Student: The target is a carrier domain-containing protein from an unclassified Marinomonas, and the binder is an antibody Fv. Where do they meet?

Target sequence: MSNYAASIPENKLALRSCLLSLLQGVNDLDEQENLVYYGLGSLQIMNLSIYWRNAGLAVNFIDLVKTPTLAAWWQLIEEKH

Starting design: VH: EVQLVESGGGLVQPGGSLRLSCAASGFTISNSLMHWVRQAPGKGLEWVGLIEPGDGGAIYDPKFQDRATISADNSKNTAYLQMNSLRAEDTAVYYCARKVEYGRLYWGQGTLVTVSS VL: DIQMTQSPSSLSASVGDRVTITCRASRDILYRLNWYQQKPGKAPKVLIYYASYLEEGVPSRFSGSGSGTDYTLTISSLQPEDFATYYCLQDLSSRLTFGQGTKVEIK

In silico complex, binder last:
């Protein structure tokens, strides 16, 4: 498990980089597109929620799967951090 | 050894309620996604819902949204499915399953629920 | 919601036959397709995951292929222990959906 996955992204670019590192064959993300359709799996989402929660971010799995987009996730991080 | 054991099935009258248990061993459910799936006699597989036991969040098939509750007790390493307002068509074997890498499911052996007067 | 259509619903075959079962998804599922075998009175057991990866302990006569919306399970030479019901399952979304099942029976 990399230290990268264990910390809360400090900005939107860091979140984008984190998500790209979890996806195979994806060079860029449309921030409004459903991350699941880029191939982000439910276990990866669960693990992110656990890592971020352990780092002090009050975000649950359900929050992430409700609107699984880069834009929505960054809004949650801003709100809860 | 990883194991899932469902229990709590049996004969229930229409309109009744039942709580099923899924006792896990060999892994910690709070780090897993746990699914409930059912199968009516001679029929196919039907997804009921899932839980992330670490935060207690659950997702349901809309068919069950109004009368099913999925929960977990992490201290007992056990997931639960509560079903209310049971009908004959709810007669089925109920399975719990653990999701692992690449979306594989490892299943318990199931518990039979029979809804009959 | 991702619909899975599996065919055929049943088939009769002899030991040694090549068996092919197909599964079609209502949208591209990015190889997130699993195949399960179920024998009477038993829980489903995974055979193939991520469309084509063989689960450890599963005989090499089982193989999976496909992409996009169309996926296939093949048994190259049917054995007596392979008479069972087979299900496809998509795991792209958190919500799982299954094909209707294919019962493989002795001819």
């Amino acid at each position: 498990m990399s230290n990268y996955a264990a910390s809360i992204p400090e900005n939107k670019l860091a979140l984008r980089s984190c998500l790209l590192s979890l996806l195979q064959g994806v060079n860029d993300l449309d921030e409004q597109e459903n991350l699941v359709y880029y191939g982000l799996g439910s276990l990866q989402i669960m693990n992110l929620s656990i890592y971020w929660r352990n780092a002090g971010l009050a975000v649950n799995f359900i929050d992430l799967v409700k609107t699984p987009t880069l834009a929505a996730w960054w809004q949650l991080i801003e709100e809860k951090h | 050894e990883v194991q899932l054991v469902e229990s709590g099935g049996g004969l229930v009258q229409p309109g009744g309620s039942l709580r099923l248990s899924c006792a896990a061993s060999g892994f910690t459910i709070s780090n897993s996604l746990m699914h409930w799936v059912r199968q009516a006699p001679g029929k196919g597989l039907e997804w009921v819902g899932l839980i992330e036991p670490g935060d207690g969040g659950a997702i349901y098939d809309p068919k069950f949204q109004d009368r099913a509750t999925i929960s977990a007790d992490n201290s007992k390493n056990t997931a639960y499915l509560q079903m209310n307002s049971l009908r004959a068509e709810d007669t089925a074997v109920y399975y719990c399953a653990r999701k692992v890498e690449y979306g594989r499911l490892y299943w318990g052996q199931g518990t039979l629920v029979t809804v009959s007067s | 919601d991702i619909q899975m259509t599996q065919s055929p619903s049943s088939l009769s075959a002899s030991v040694g036959d090549r068996v092919t079962i197909t599964c079609r998804a209502s949208r591209d599922i990015l190889y997130r397709l699993n195949w399960y075998q179920q024998k009477p009175g038993k829980a489903p057991k995974v055979l193939i995951y991520y469309a084509s990866y063989l689960e450890e302990g599963v005989p090499s006569r089982f193989s999976g292929s496909g992409s996009g919306t169309d996926y296939t399970l093949t048994i190259s030479s049917l054995q007596p222990e392979d008479f069972a019901t087979y299900y496809c399952l998509q795991d792209l979304s958190s919500r799982l959906t299954f094909g209707q099942g294919t019962k493989v029976e002795i001819k």

Tutor: The site is largely helical. It includes a hydrophobic patch of target Leu43, Met46, Ile50, Phe61, Ile62 and Val65, the polar Ser42, Arg53, Asn54 and Asn60, and a stretch from Val36 to Gly41. All structures and outcomes here are a model's predictions, plausible but untested by experiment. Binder residues are marked HC (heavy chain) or LC (light chain) and numbered sequentially along each chain.

Student: What does HC Asn31Tyr/Gly57Glu do?

Tutor: It is strongly disfavored by the calculation. Originally, HC Asn31 only grazes target Met46, and HC Gly57 target Ile62. The variant cannot be placed reliably, so no new contacts explain the drop.

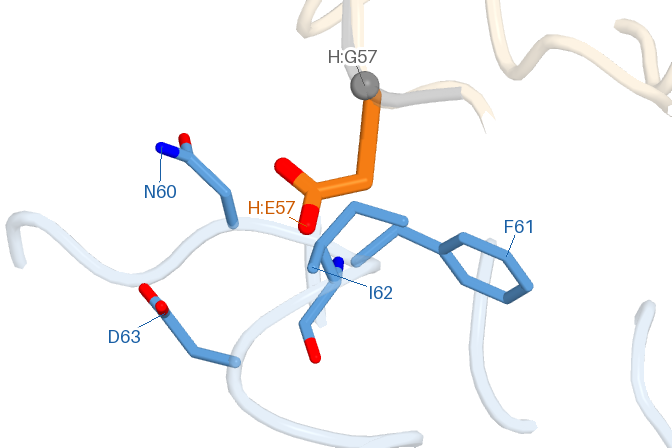
HC Gly57Glu overlaid on the earlier pose near target Asn60 to Asp63, with the old residue gray, the new orange and the target blue. Each close-up shows one of several predicted models, with close polar atoms joined by dashes; the text follows the consensus of the predictions, so the two can differ.

Student: And HC Leu33Arg/LC Ser94Thr?

Tutor: This is far inferior to the start by the score, and its binding geometry is uncertain. HC Leu33 nestles against target Ser42, Leu43, Met46 and Phe61, where a charge is probably unwelcome, though the mutation at lightly engaged LC Ser94 may contribute.

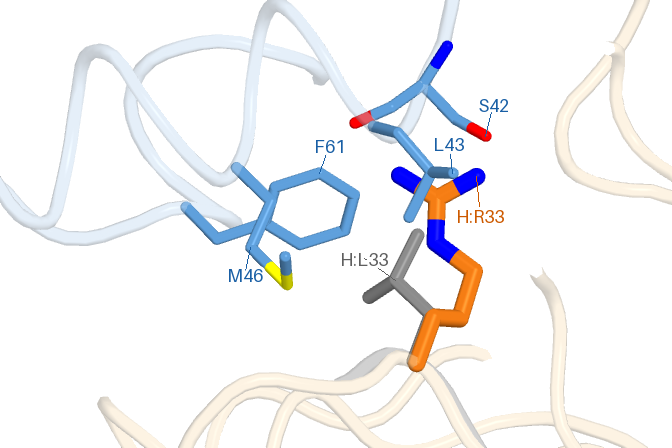
HC Leu33Arg overlaid on the earlier pose, with target Ser42, Leu43, Met46 and Phe61.

Student: What about HC Ser30Asp/Leu33Val/Asp55Pro?

Tutor: It is expected to reduce affinity greatly, and no dependable complex emerges. HC Ser30 has no steady contact to lose, but valine shortens HC Leu33, and proline cannot reproduce HC Asp55's salt bridge to target Arg53 or hydrogen bond to the target Phe61 backbone. Either could matter.

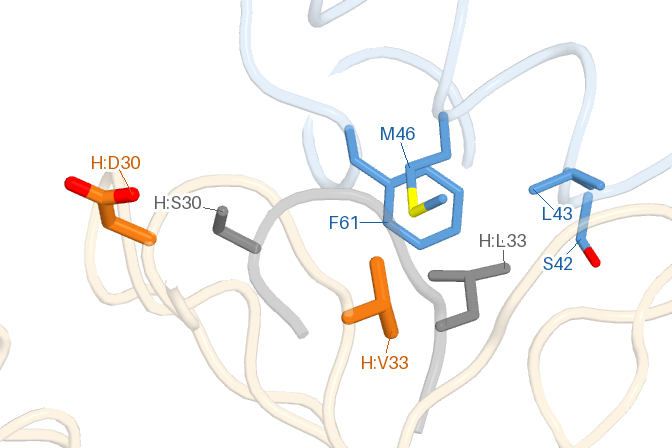
HC Leu33Val/Ser30Asp with target Ser42, Leu43, Met46 and Phe61.

Student: How does HC Ile59Val/LC Leu30Ile/LC Leu92Phe fare?

Tutor: The calculation heavily disfavors it, so the start remains the current lead. There, HC Ile59 touches target Ile62, LC Leu30 meets target Tyr37, and LC Leu92 meets target Val36 and Tyr37. The replacements are all hydrophobic, suggesting that shape matters, but there is no trustworthy pose to check.

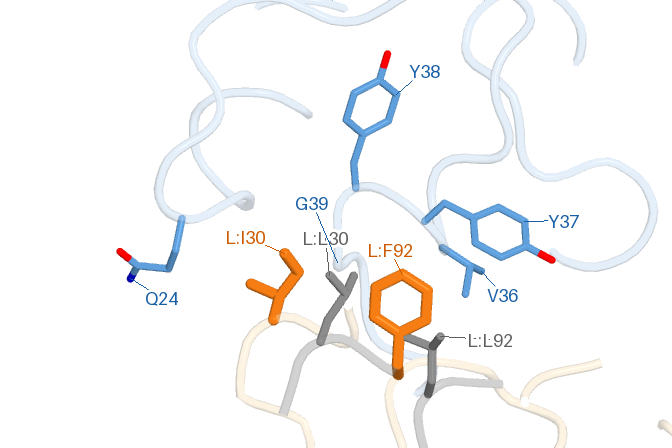
LC Leu92Phe/Leu30Ile with target Val36, Tyr37 and Tyr38.

Student: What happens with HC Gly54Tyr/Lys99Glu?

Tutor: The modelled interface improves greatly, and this becomes the current lead. In CDR-H2, HC Gly54 hardly reaches target Arg53, whereas tyrosine lies against target Ile50 and Arg53 and hydrogen-bonds to target Asn54. A ring with a hydroxyl suits that mixed surface. In CDR-H3, HC Glu99 loses lysine's hydrogen bond to target Ser42 and only brushes the surface. The contacts point to the tyrosine, although neither mutation is tested alone.

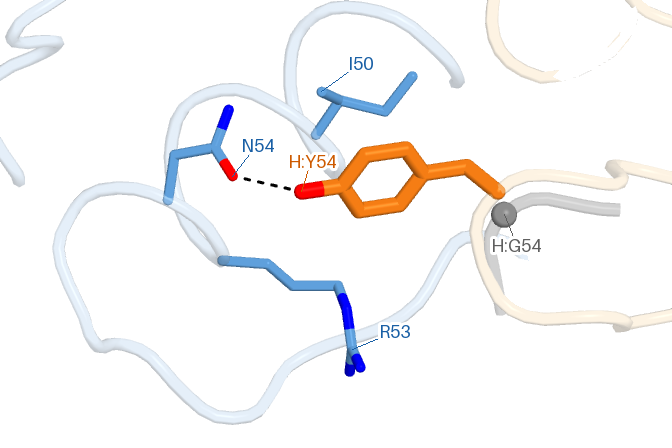
HC Gly54Tyr with target Ile50, Arg53 and Asn54.

Student: From there, what does HC Tyr54Ser/Glu99Gln give?

Tutor: A variant that is inferior by the score. HC Ser54 hydrogen-bonds to target Arg53 but gives up the ring's packing and the bond to target Asn54. New packing of HC Gln99 against target Leu43, and HC Ile59 against target Phe61, apparently fails to compensate.

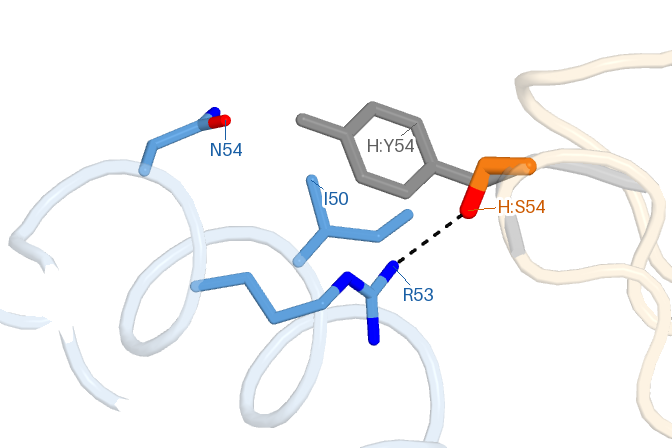
HC Tyr54Ser with target Ile50, Arg53 and Asn54.

Student: And HC Leu33Tyr/HC Val100Pro/LC Leu92Phe?

Tutor: A large loss of affinity is expected, with no reliable placement. The aromatic rings may crowd sites where leucines fit, and proline may distort CDR-H3, where HC Val100 only skims target Leu43.

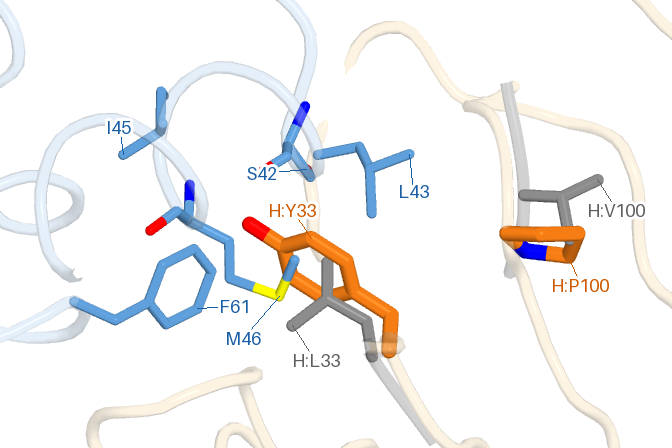
HC Leu33Tyr/Val100Pro overlaid on the earlier pose, with target Ser42, Leu43, Met46 and Phe61.

Student: What about LC Arg32Asn/Ser94Ala?

Tutor: The score is essentially unchanged, and the current lead stays. LC Asn32 loses arginine's hydrogen bond to the target Gly39 backbone, while the backbone of LC Ala94 gains one to target Ser42. The two may cancel.

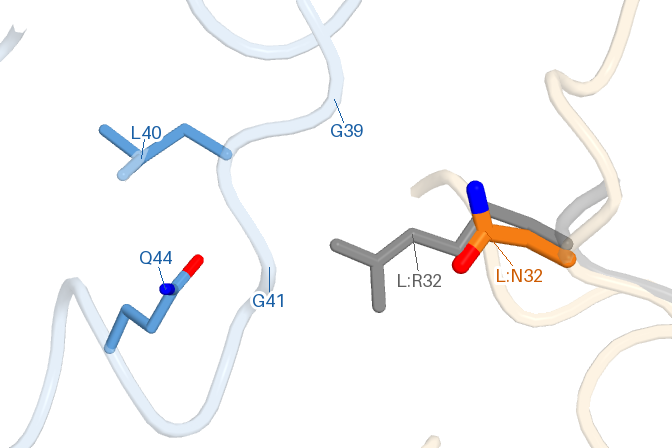
LC Arg32Asn with target Gly39, Leu40, Gly41 and Gln44.

Student: How does HC Glu52Phe/Asp55Glu compare?

Tutor: It is about level by the calculation and is not kept. HC Phe52 retains contact with target Met46 and Phe61 and adds Ile50, but HC Tyr54 loses that same residue. HC Glu55 gains a hydrogen bond to the target Ile62 backbone while leaving target Arg53. Contacts seem mostly to be traded.

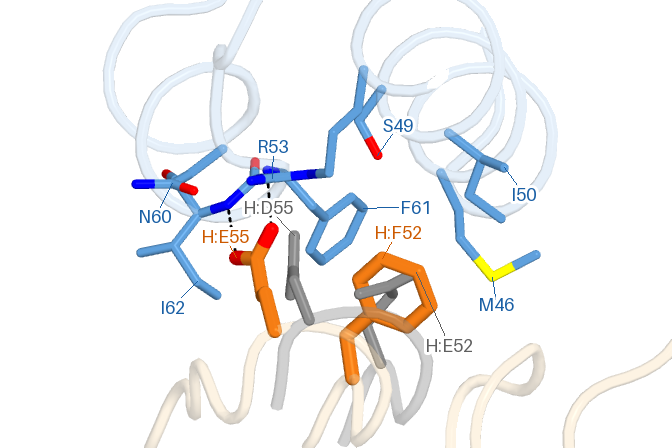
HC Asp55Glu/Glu52Phe with target Met46, Ile50, Arg53, Phe61 and Ile62.

Student: And HC Glu52Leu/LC Ser94Leu?

Tutor: This pair is expected to enhance affinity and is carried forward. HC Leu52 covers target Met46 and Phe61 as glutamate does, but without bringing a charge to nonpolar side chains. In CDR-L3, LC Leu94 turns a glancing contact into packing against target Ser42, Phe61 and Val65. Both plausibly help. Elsewhere, HC Asn31 gains target Ile50, and LC Leu30 loses target Tyr38.

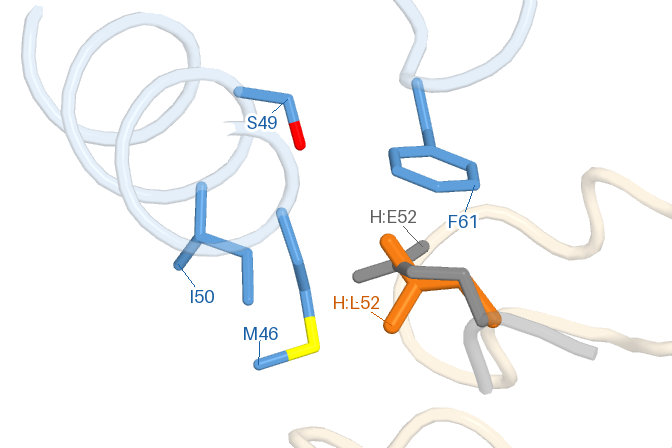
HC Glu52Leu with target Met46, Ser49, Ile50 and Phe61.

Student: What does HC Tyr54Ala/Glu99Gln do?

Tutor: The modelled interface deteriorates sharply. HC Ala54 loses target Ile50 and Asn54 and scarcely reaches Arg53. In the current lead, HC Glu99 now hydrogen-bonds to target Ser42 and rests on target Leu43, and glutamine keeps only the packing. Both losses may count.

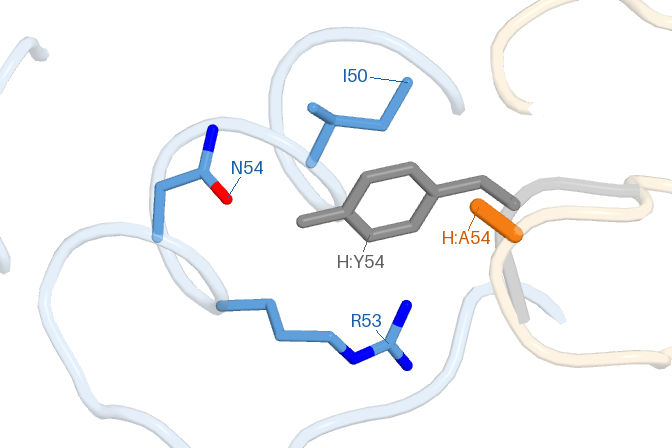
HC Tyr54Ala with target Ile50, Arg53 and Asn54.

Student: What comes of HC Ser32Asn/HC Ala58Ser/LC Arg32Lys?

Tutor: It is superior by the score and becomes the current lead. In CDR-L1, LC Lys32 keeps the hydrogen bond to the target Gly39 backbone and also settles against that residue, perhaps fitting the loop more closely. HC positions 32 and 58 still only graze target Met46 and Ile62, respectively, so contacts say little about their share.

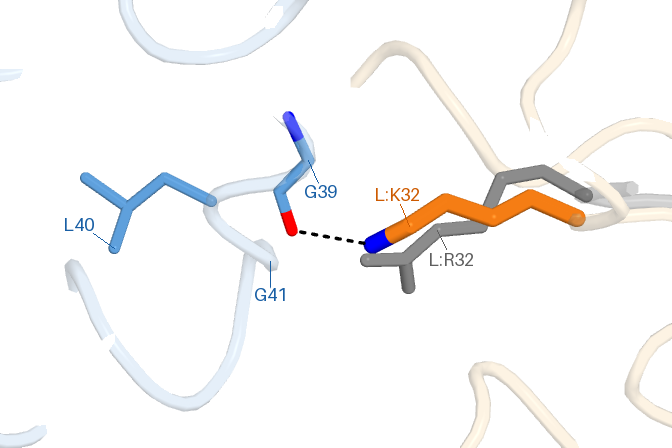
LC Arg32Lys with target Gly39, Leu40 and Gly41.

Student: And HC Asp55Glu/Glu99Asp?

Tutor: It is strongly disfavored by the calculation. HC Glu55 adds packing with target Phe61 and a bond to the target Ile62 backbone, but HC Asp99 loses its hold on target Ser42 and Leu43. Aspartate is probably too short there, though HC Glu55 may share the blame.

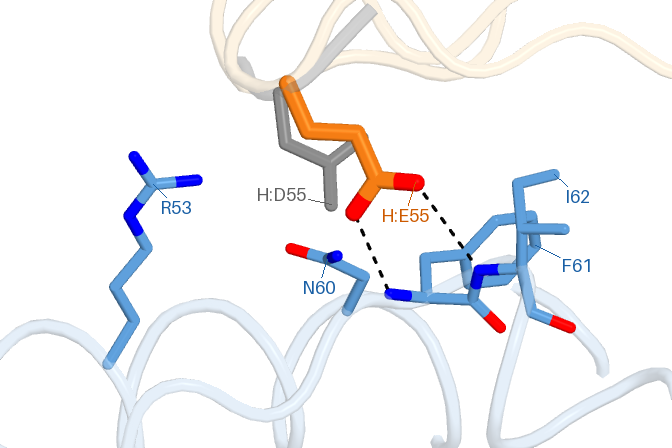
HC Asp55Glu with target Arg53, Asn60, Phe61 and Ile62.

Student: How about HC Leu50Met/Gly57Lys?

Tutor: Predicted affinity falls steeply. Faint contacts become firm ones, HC Met50 with target Phe61 and HC Lys57 with target Ile62. However, target Ser42 loses both its hydrogen bond with HC Glu99 and its packing with LC Leu94, so the new side chains may shift the binder.

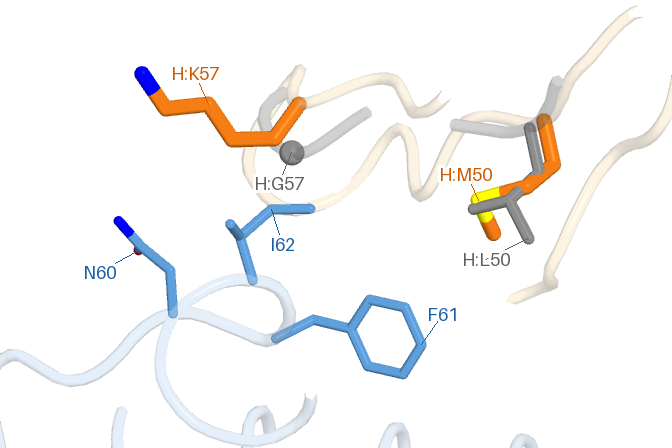
HC Gly57Lys/Leu50Met with target Asn60, Phe61 and Ile62.

Student: What does HC Asp55Glu/Val100Trp give?

Tutor: It is inferior to the current lead by the score. HC Glu55 again adds contacts with target Phe61 and Ile62, while HC Trp100, like valine, merely skims target Leu43. The contacts do not explain the decline.

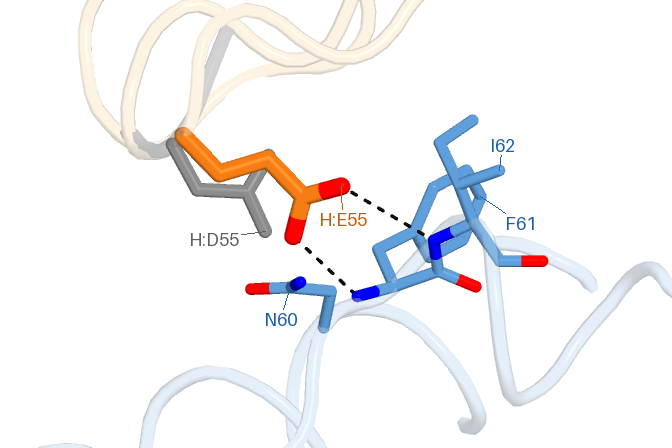
HC Asp55Glu with target Asn60, Phe61 and Ile62.

Student: And HC Gly57Ile/LC Leu30Met?

Tutor: The modelled interface deteriorates greatly. HC Ile57 presses against target Asn60 and Ile62, LC Met30 reaches target Tyr38 as well as Tyr37, and HC Ile59 gains target Phe61. Yet HC Glu99 again loses its bond to target Ser42, suggesting that bulk at HC position 57 disturbs the fit elsewhere.

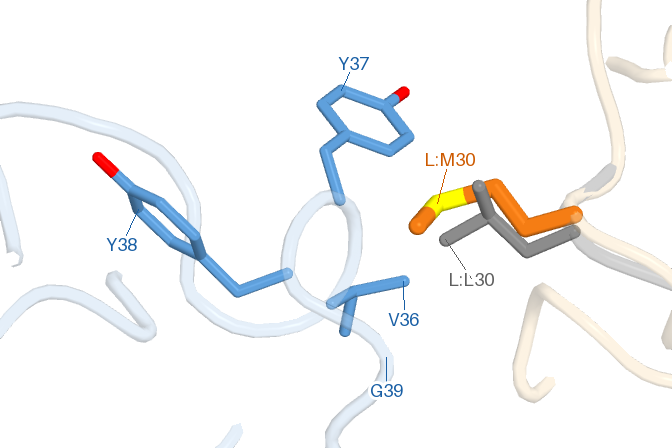
LC Leu30Met with target Val36, Tyr37, Tyr38 and Gly39.

Student: Which design is best overall?

Tutor: The one carrying HC Ser32Asn/Glu52Leu/Gly54Tyr/Ala58Ser/Lys99Glu and LC Arg32Lys/Ser94Leu. It is far superior to the start by the score, and its interface is confidently predicted.

Final design: VH: EVQLVESGGGLVQPGGSLRLSCAASGFTISNNLMHWVRQAPGKGLEWVGLILPYDGGSIYDPKFQDRATISADNSKNTAYLQMNSLRAEDTAVYYCAREVEYGRLYWGQGTLVTVSS VL: DIQMTQSPSSLSASVGDRVTITCRASRDILYKLNWYQQKPGKAPKVLIYYASYLEEGVPSRFSGSGSGTDYTLTISSLQPEDFATYYCLQDLSLRLTFGQGTKVEIK

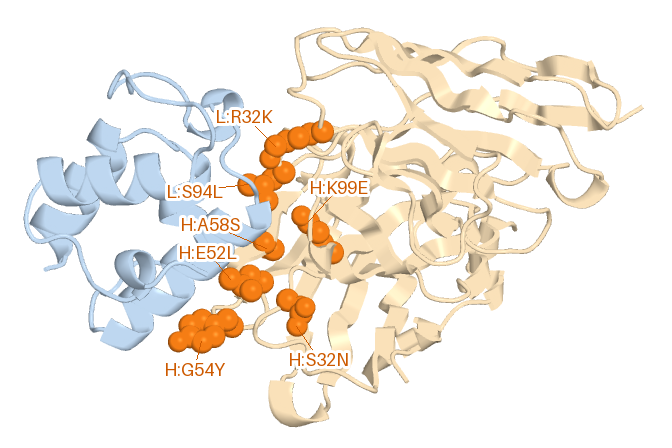
The final complex, with the target pale blue, the binder pale orange and side chains that differ from the start as orange spheres.

Student: So what does this target want from a binder?

Tutor: The predictions favor aliphatic side chains over the patch around target Met46 and Phe61, supplied by HC Leu33, HC Leu52, HC Ile59 and LC Leu94. Around target Tyr37, they retain LC Arg27, Leu30 and Leu92. They also favor residues that both pack and hydrogen-bond: HC Tyr54 at target Ile50, Arg53 and Asn54, HC Asp55 at target Asn60 and the Phe61 backbone, HC Glu99 at target Ser42 and Leu43, and LC Lys32 at target Gly39.

They argue against replacing HC Leu33, enlarging HC Gly57, shortening HC Tyr54 or Glu99, and putting phenylalanine at LC position 92, although each warning rests on combined mutations. Extra packing is not favored where the hydrogen bond to target Ser42 is lost along with that gain.